Interviewer: One arginine stands out on our target, the protein component of bacterial ribonuclease P: the starting minibinder surrounds it with glutamates and a phenylalanine.

The target is: MSEDYQGFRRLRKSWEYKRVKLMGCKYSTPHFVLLVADNVVDMSRLGVTVSRRVGNAVERNKVKRIIREFFRLNREKILDPLDYSVIARRGSAQLLSSEINLELKSLFLKTAINK

The starting binder is: MSKIDLIELMAELFALESNIKNNPENREKLKSPEDLLAYLRKEGFEFTAEDLEEHFKENPEDKEIMKEQIGKLGFDDEFLEEFIEALKAA

Predicted starting complex, target first:
């Protein structure tokens, strides 16, 4: 079963990340930044950046998992076939899962309002 | 040697811009390249001038993107070069 069959694909190549940072609209909350760019593949793709500034490997993987789970559970509500890059900022690993989800929801609501 | 990931740096500069738009008094704390460097060090960025210059040689479009974001913070086109000099002095 391909990643395209499942409806979501991770941003995996450095050139895909370059494109998002060059062309993206930008949105922020206290602990996250969202970059959004058009794509040509007619499906939503997600890139997640959680660097060592955020925490140790366990903490970073927790934050990455929460972000990916949010995107997976909300993919039908996130209707636009765009490239999304979510960058976690310092302090995000100290948030509860519910707090992270509220900030992520706020980020995606900002994309809808500013269309 | 610390490698720079410019997407994180650009995200932080955007977050700073957003903070200043929401809290204009914070702009007064950001007057010089040394102020920006101190801010970035506080946020955990450890890159050197060499890291940044090497990145721009390999990715010249990223220099223009950074200049543009710096301009949104209210600084002129010369600020990036002054910031690189502050990095060299640190």
């Amino acid at each position: 079963m391909s990643e395209d069959y499942q409806g979501f694909r991770r941003l995996r190549k450095s050139w895909e990340y370059k494109r998002v940072k060059l062309m993206g609209c930008k949105y922020s909350t206290p602990h996250f930044v969202l970059l959004v760019a058009d794509n040509v593949v007619d499906m939503s793709r997600l890139g997640v950046t959680v660097s060592r500034r955020v925490g140790n490997a366990v903490e970073r993987n927790k934050v990455k998992r929460i972000i990916r789970e949010f995107f997976r559970l909300n993919r039908e509500k996130i209707l636009d076939p765009l490239d999304y890059s979510v960058i976690a900022r310092r302090g995000s690993a100290q948030l509860l899962s519910s707090e992270i989800n509220l900030e992520l929801k706020s980020l995606f609501l900002k994309t809808a309002i500013n269309k | 040697m610390s490698k720079i990931d410019l997407i994180e740096l650009m995200a932080e500069l955007f977050a700073l811009e957003s903070n200043i738009k929401n809290n204009p008094e914070n702009r007064e704390k950001l007057k010089s390249p040394e102020d920006l460097l101190a801010y970035l060090r506080k946020e955990g960025f450890e890159f050197t001038a060499e890291d940044l210059e090497e990145h721009f040689k390999e990715n010249p479009e990223d220099k223009e993107i950074m200049k543009e974001q710096i301009g949104k913070l209210g600084f002129d086109d010369e600020f990036l070069e002054e910031f690189i000099e502050a990095l060299k002095a640190a």

How are mutants judged?

Designer: Every structure and outcome here is computed, with nothing measured at the bench. Each mutant is made from the running best and compared with it.

Interviewer: What does A15W/N59W do?

Designer: Predicted affinity rises, making this the running best. In binder helix 1, Ala15 touches only target Arg89. Tryptophan also reaches Pro30 and Val33 and hydrogen-bonds to the backbone of Thr29 and Pro30. Binder loop residue 59 trades a hydrogen bond to target Lys18 for packing. The broader fit at 15 plausibly helps, but neither mutation is isolated.

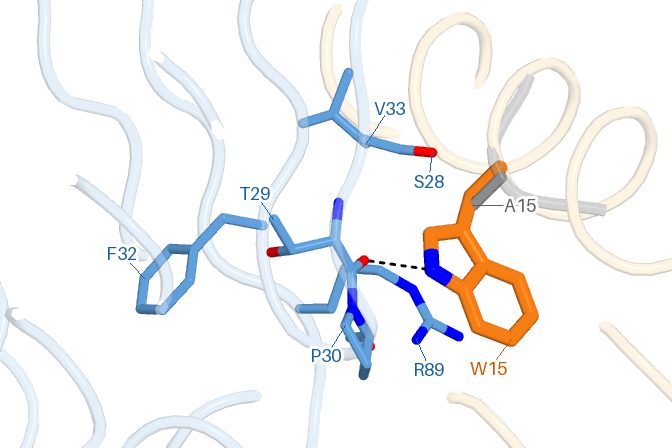
A15W near target Thr29, Pro30, Val33 and Arg89, with the old side chain gray, the new orange and target residues blue. Each close-up shows one of several predicted models, with close polar atoms joined by dashes; the text follows the consensus of the predictions, so the two can differ.

Interviewer: What about F14T?

Designer: It is predicted to be very damaging. Binder Phe14 lies across the target strand at Lys26, Tyr27 and Ser28, and reaches Val33. Threonine is probably too small to cover that surface, and the mutant cannot be placed reliably.

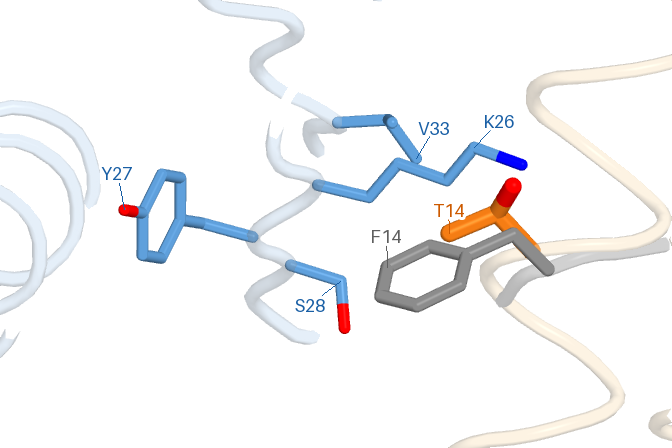
F14T beside target Lys26, Tyr27, Ser28 and Val33.

Interviewer: And S18N/F45Y?

Designer: Predicted affinity decreases. Binder Asn18 turns a faint contact with target Ser28 into a hydrogen bond. In a binder loop, Tyr45 keeps phenylalanine's packing against target Arg53 and adds a hydrogen bond. These contacts don't explain the decline.

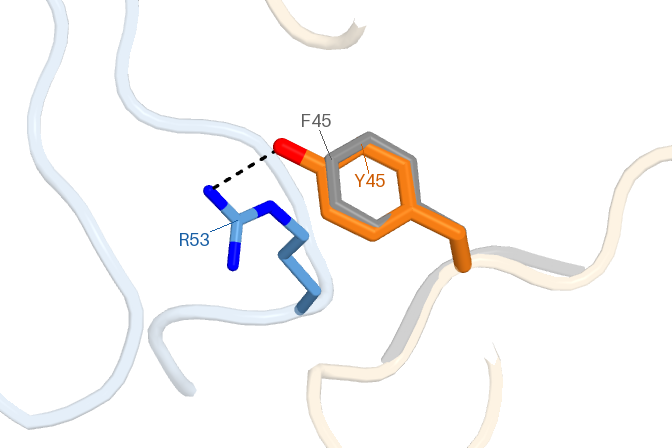
F45Y beside target Arg53.

Interviewer: How does W15K/F45L fare?

Designer: It is predicted to destabilize the complex greatly, leaving no dependable binding geometry. The binder loses the rings that meet target Pro30 and Arg53, and lysine may be repelled by target Arg89. Either mutation could be responsible.

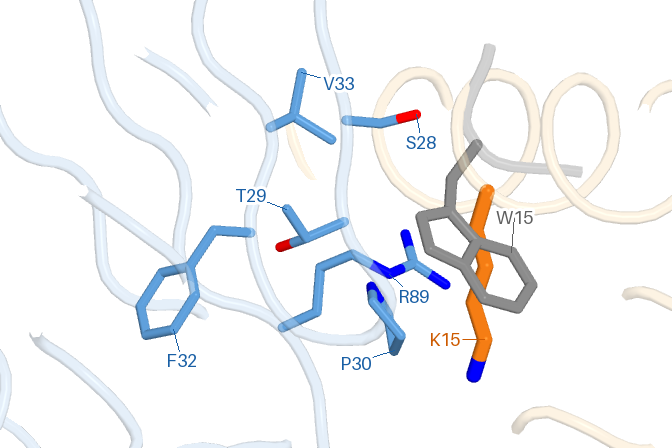
W15K near target Pro30, Val33 and Arg89.

Interviewer: What happens with S18E?

Designer: It is predicted to improve binding and joins the running best. Serine and glutamate both merely graze target Ser28, and binder Phe14 loses touch with target Val33, so contacts offer no explanation. Negative charge may suit this basic surface.

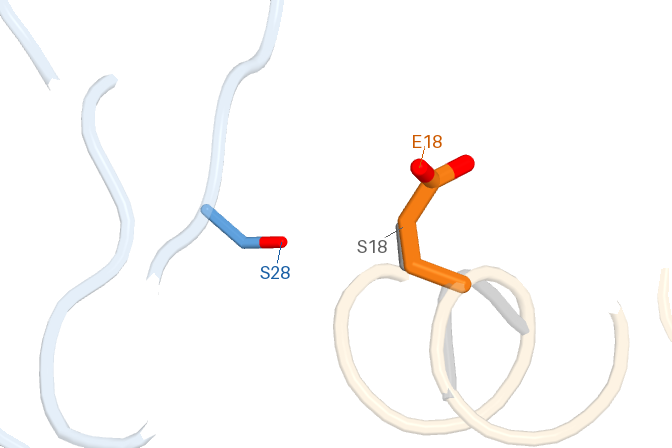
S18E beside target Ser28.

Interviewer: And E43K/E58Q?

Designer: Predicted affinity falls sharply, and the binder's placement becomes uncertain. Glu43, in binder helix 3, forms salt bridges with target Arg89 and Arg90, so lysine probably turns attraction into repulsion. Binder Glu58 has no lasting contact, though its mutation may contribute.

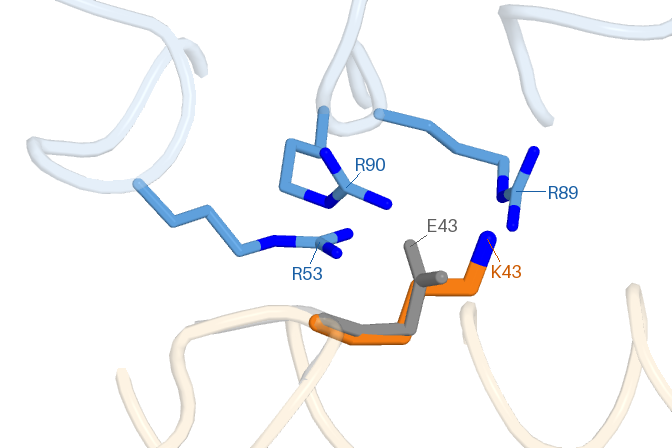
E43K laid onto the earlier design's pose, near target Arg53, Arg89 and Arg90.

Interviewer: What does W15D/H55Y do?

Designer: It is predicted to impair binding severely, with no trustworthy pose. Aspartate is unlikely to replace the binder tryptophan's broad contact with target Pro30, Val33 and Arg89. His55, in binder helix 4, has no steady partner, but its effect isn't separated.

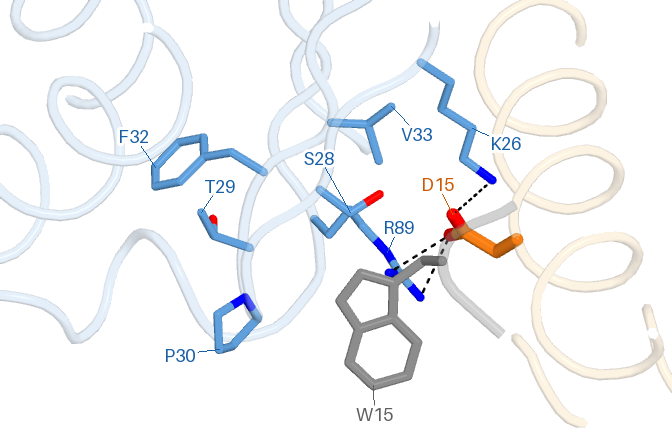
W15D near target Thr29, Pro30, Val33 and Arg89.

Interviewer: How about I7T/A11G?

Designer: Predicted affinity decreases greatly. Binder Ile7 rests against target Leu22 and Ile87, and Ala11 against Val33 and Ile87. In the mutant the binder shifts: Thr7 reaches target Lys13, Glu16 and Tyr17, Gly11 makes only glancing contact, and binder Trp15 leaves target Pro30. Glycine may both leave a gap and loosen the helix.

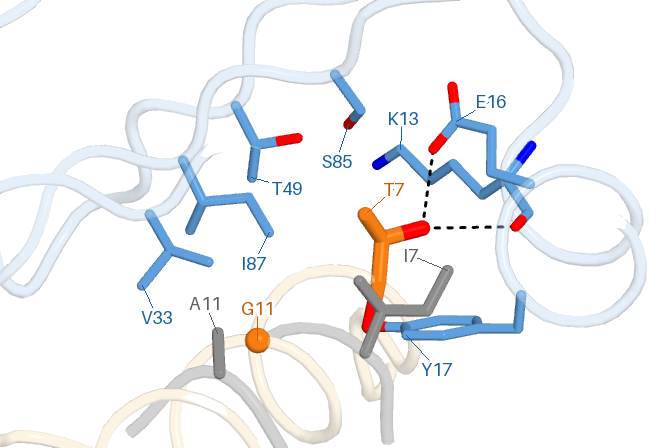
I7T/A11G near target Lys13, Glu16, Tyr17, Val33 and Ile87.

Interviewer: And E18S/E58V?

Designer: The pair is predicted to be highly damaging. Binder residue 18 still skims target Ser28, and residue 58 still lacks a steady contact, so the contacts don't account for it. Undoing S18E probably costs something, and both mutations remove negative charge.

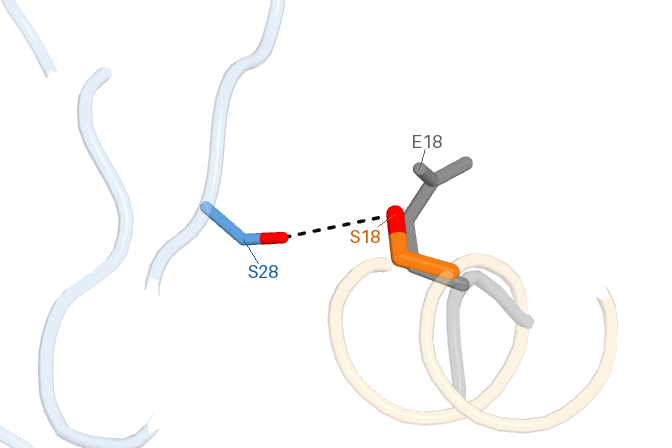
E18S beside target Ser28.

Interviewer: What comes of I7F/E12W?

Designer: Predicted affinity falls steeply, and no convincing pose emerges. Tryptophan cannot make binder Glu12's salt bridges to target Arg53 and Arg89, while phenylalanine may crowd the space Ile7 occupies by target Leu22 and Ile87.

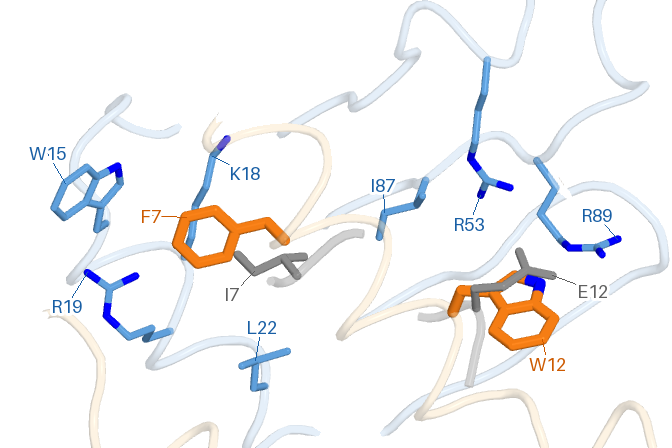
I7F/E12W laid onto the earlier design's pose, near target Leu22, Arg53, Ile87 and Arg89.

Interviewer: And E12D/W15D?

Designer: This is predicted to destabilize the complex severely, leaving its geometry unresolved. Binder Asp12 keeps the charge but may be too short to bridge target Arg53 and Arg89. The tryptophan against target Pro30 also goes, so length alone isn't tested.

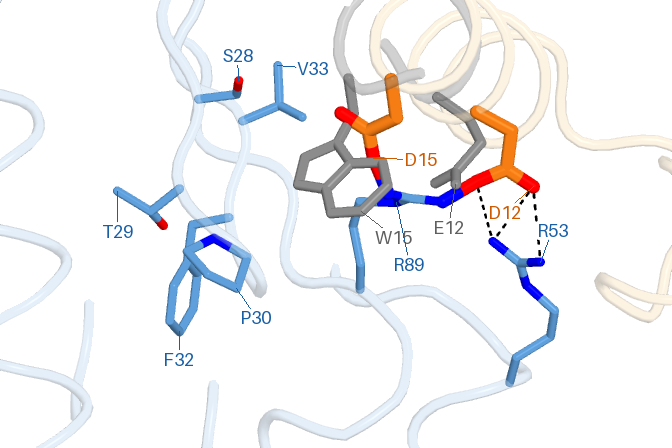
E12D/W15D near target Pro30, Val33, Arg53 and Arg89.

Interviewer: What about E18L?

Designer: It is predicted to impair binding greatly. Where glutamate brushes target Ser28, leucine packs against Lys26 and Tyr27. However, binder Phe14 loses target Ser28, and binder Trp15 loses its hydrogen bond to target Pro30. Disturbed neighbors and lost charge may outweigh the new packing.

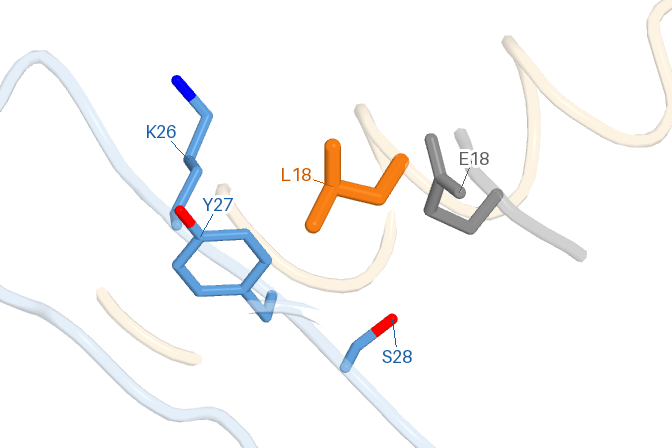
E18L beside target Lys26, Tyr27 and Ser28.

Interviewer: How does K3L/F14L fare?

Designer: Predicted affinity decreases sharply, and the pose shifts. Binder loop residue 3, previously without a steady partner, meets target Ser14. Binder Leu14 keeps target Lys26 but loses Tyr27 and Ser28, suggesting that a branched hydrophobic group replaces the flat ring poorly.

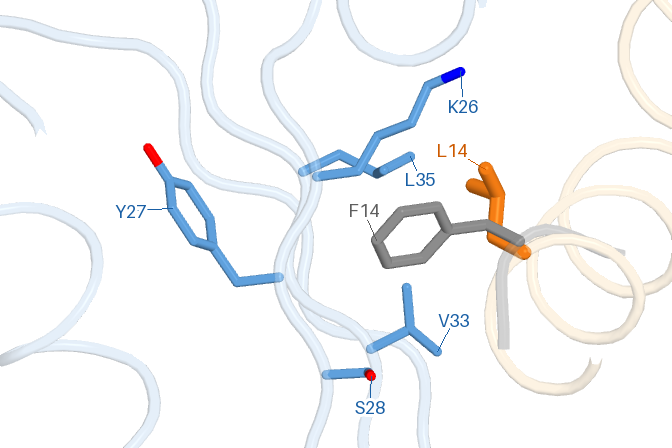
F14L beside target Lys26, Tyr27 and Ser28.

Interviewer: And I7Y/F45D?

Designer: That is predicted to be severely damaging, with no reliable placement. Tyrosine may be too bulky by target Leu22 and Ile87. Aspartate complements target Arg53 in charge but removes the binder ring lying against it. Their effects can't be separated.

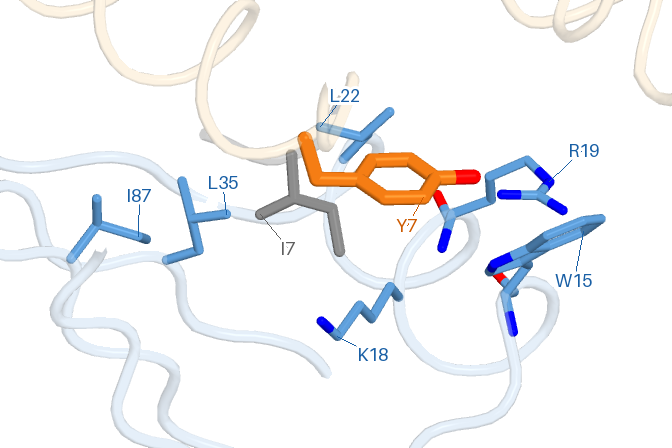
I7Y laid onto the earlier design's pose, near target Lys18, Leu22 and Ile87.

Interviewer: What does I7K/W59M do?

Designer: It is predicted to be tolerated, with little change, so the running best stays. Binder residue 7 moves from target Leu22 and Ile87 to Leu35, perhaps using lysine's hydrocarbon stem. Binder Trp59 by now touches the target's own Trp15, and methionine loses that contact, suggesting it is dispensable.

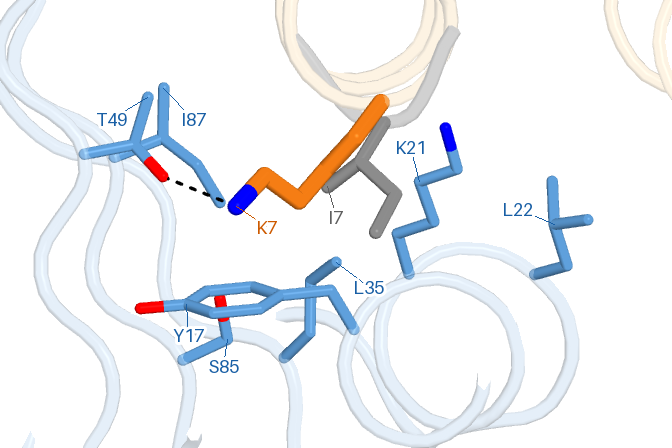
I7K near target Leu22, Leu35 and Ile87.

Interviewer: How about E8R/E18H?

Designer: Predicted affinity falls a long way, and the pose becomes doubtful. Binder Glu8 hydrogen-bonds to target Ser51 and forms a salt bridge with Arg53, which would probably repel arginine. Histidine also removes the binder's negative charge near target Ser28.

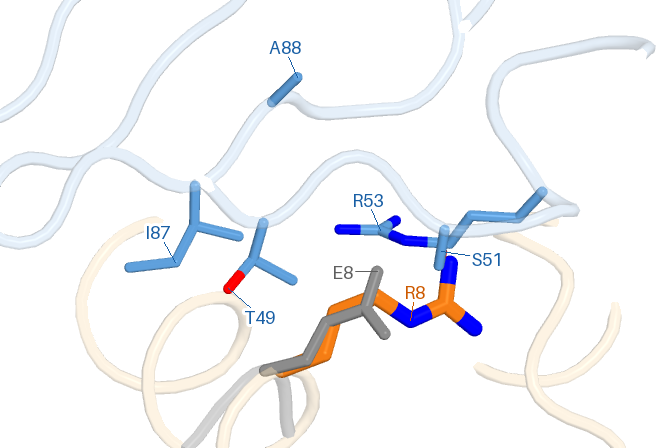
E8R laid onto the earlier design's pose, near target Thr49, Ser51 and Arg53.

Interviewer: And E58F/W59Y?

Designer: It is predicted to be advantageous and becomes the running best. Binder Tyr59 rests against target Trp15 as tryptophan does, and residue 58 has no steady contact either way. The contacts leave the gain unexplained, and neither mutation can take sole credit.

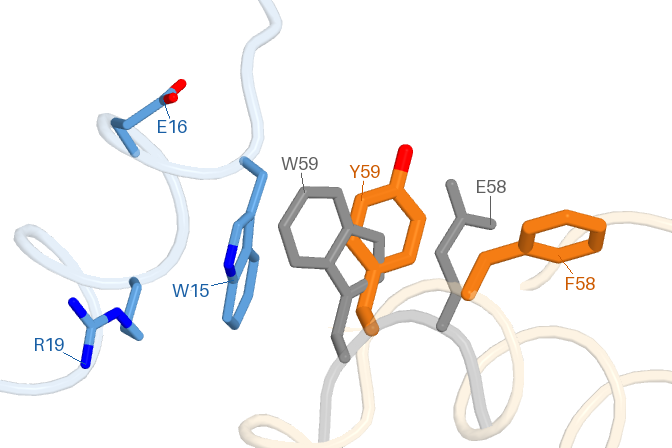
E58F/W59Y near target Trp15, Glu16 and Arg19.

Interviewer: What happens with F14V?

Designer: It is predicted to destabilize the complex greatly. Valine retains target Lys26 but loses Tyr27 and Ser28. As with threonine and leucine, it probably lacks the ring's reach along the strand.

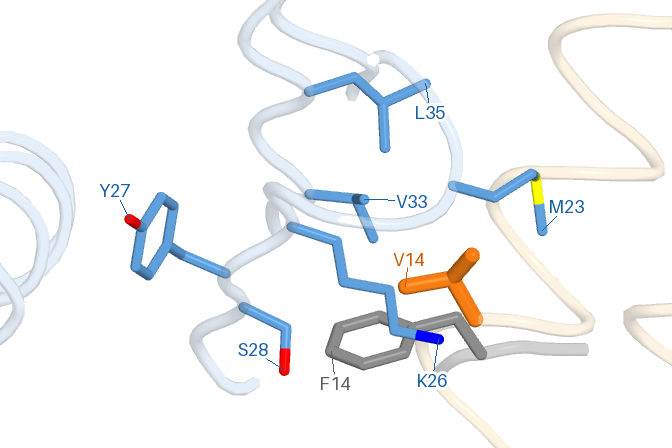
F14V beside target Lys26, Tyr27 and Ser28.

Interviewer: Which design is best overall?

Designer: The one carrying A15W/S18E/E58F/N59Y relative to the start. Its predicted binding is far better, and its interface is modelled confidently.

Its sequence is: MSKIDLIELMAELFWLEENIKNNPENREKLKSPEDLLAYLRKEGFEFTAEDLEEHFKFYPEDKEIMKEQIGKLGFDDEFLEEFIEALKAA

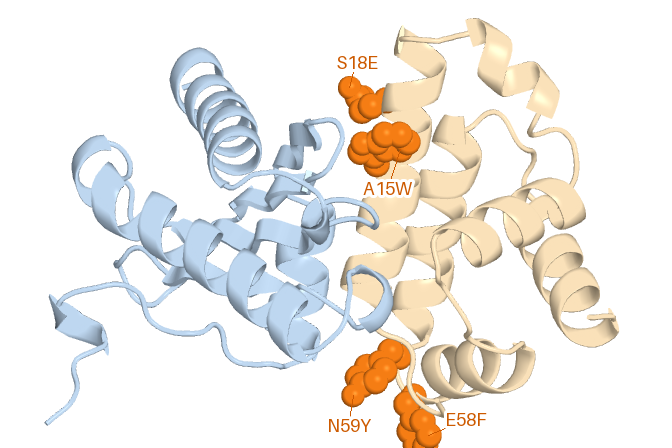
The final complex, with the target pale blue, the binder pale orange and side chains that differ from the start as orange spheres.

Interviewer: So what does this target want from a binder?

Designer: The predictions favor a first helix with Phe14 across target Lys26 to Ser28, Trp15 against target Pro30, and compact Ala11 over target Val33 and Ile87. They favor binder glutamates at 8, 12 and 43 facing the cluster of target Arg53, Arg89 and Arg90, another glutamate at 18, and Phe45 against target Arg53. Only binder positions 14 and 18 are tested alone, so the other preferences are less certain. Binder Phe58 and Tyr59 are favored together, so not every acidic residue needs keeping.

The predictions disfavor shrinking the binder's rings at 14, 15 and 45, putting leucine at 18, or pointing positive charge at the target's arginines. Aromatics at binder position 7 and glycine at 11 are also suspect, though each appears only alongside another mutation.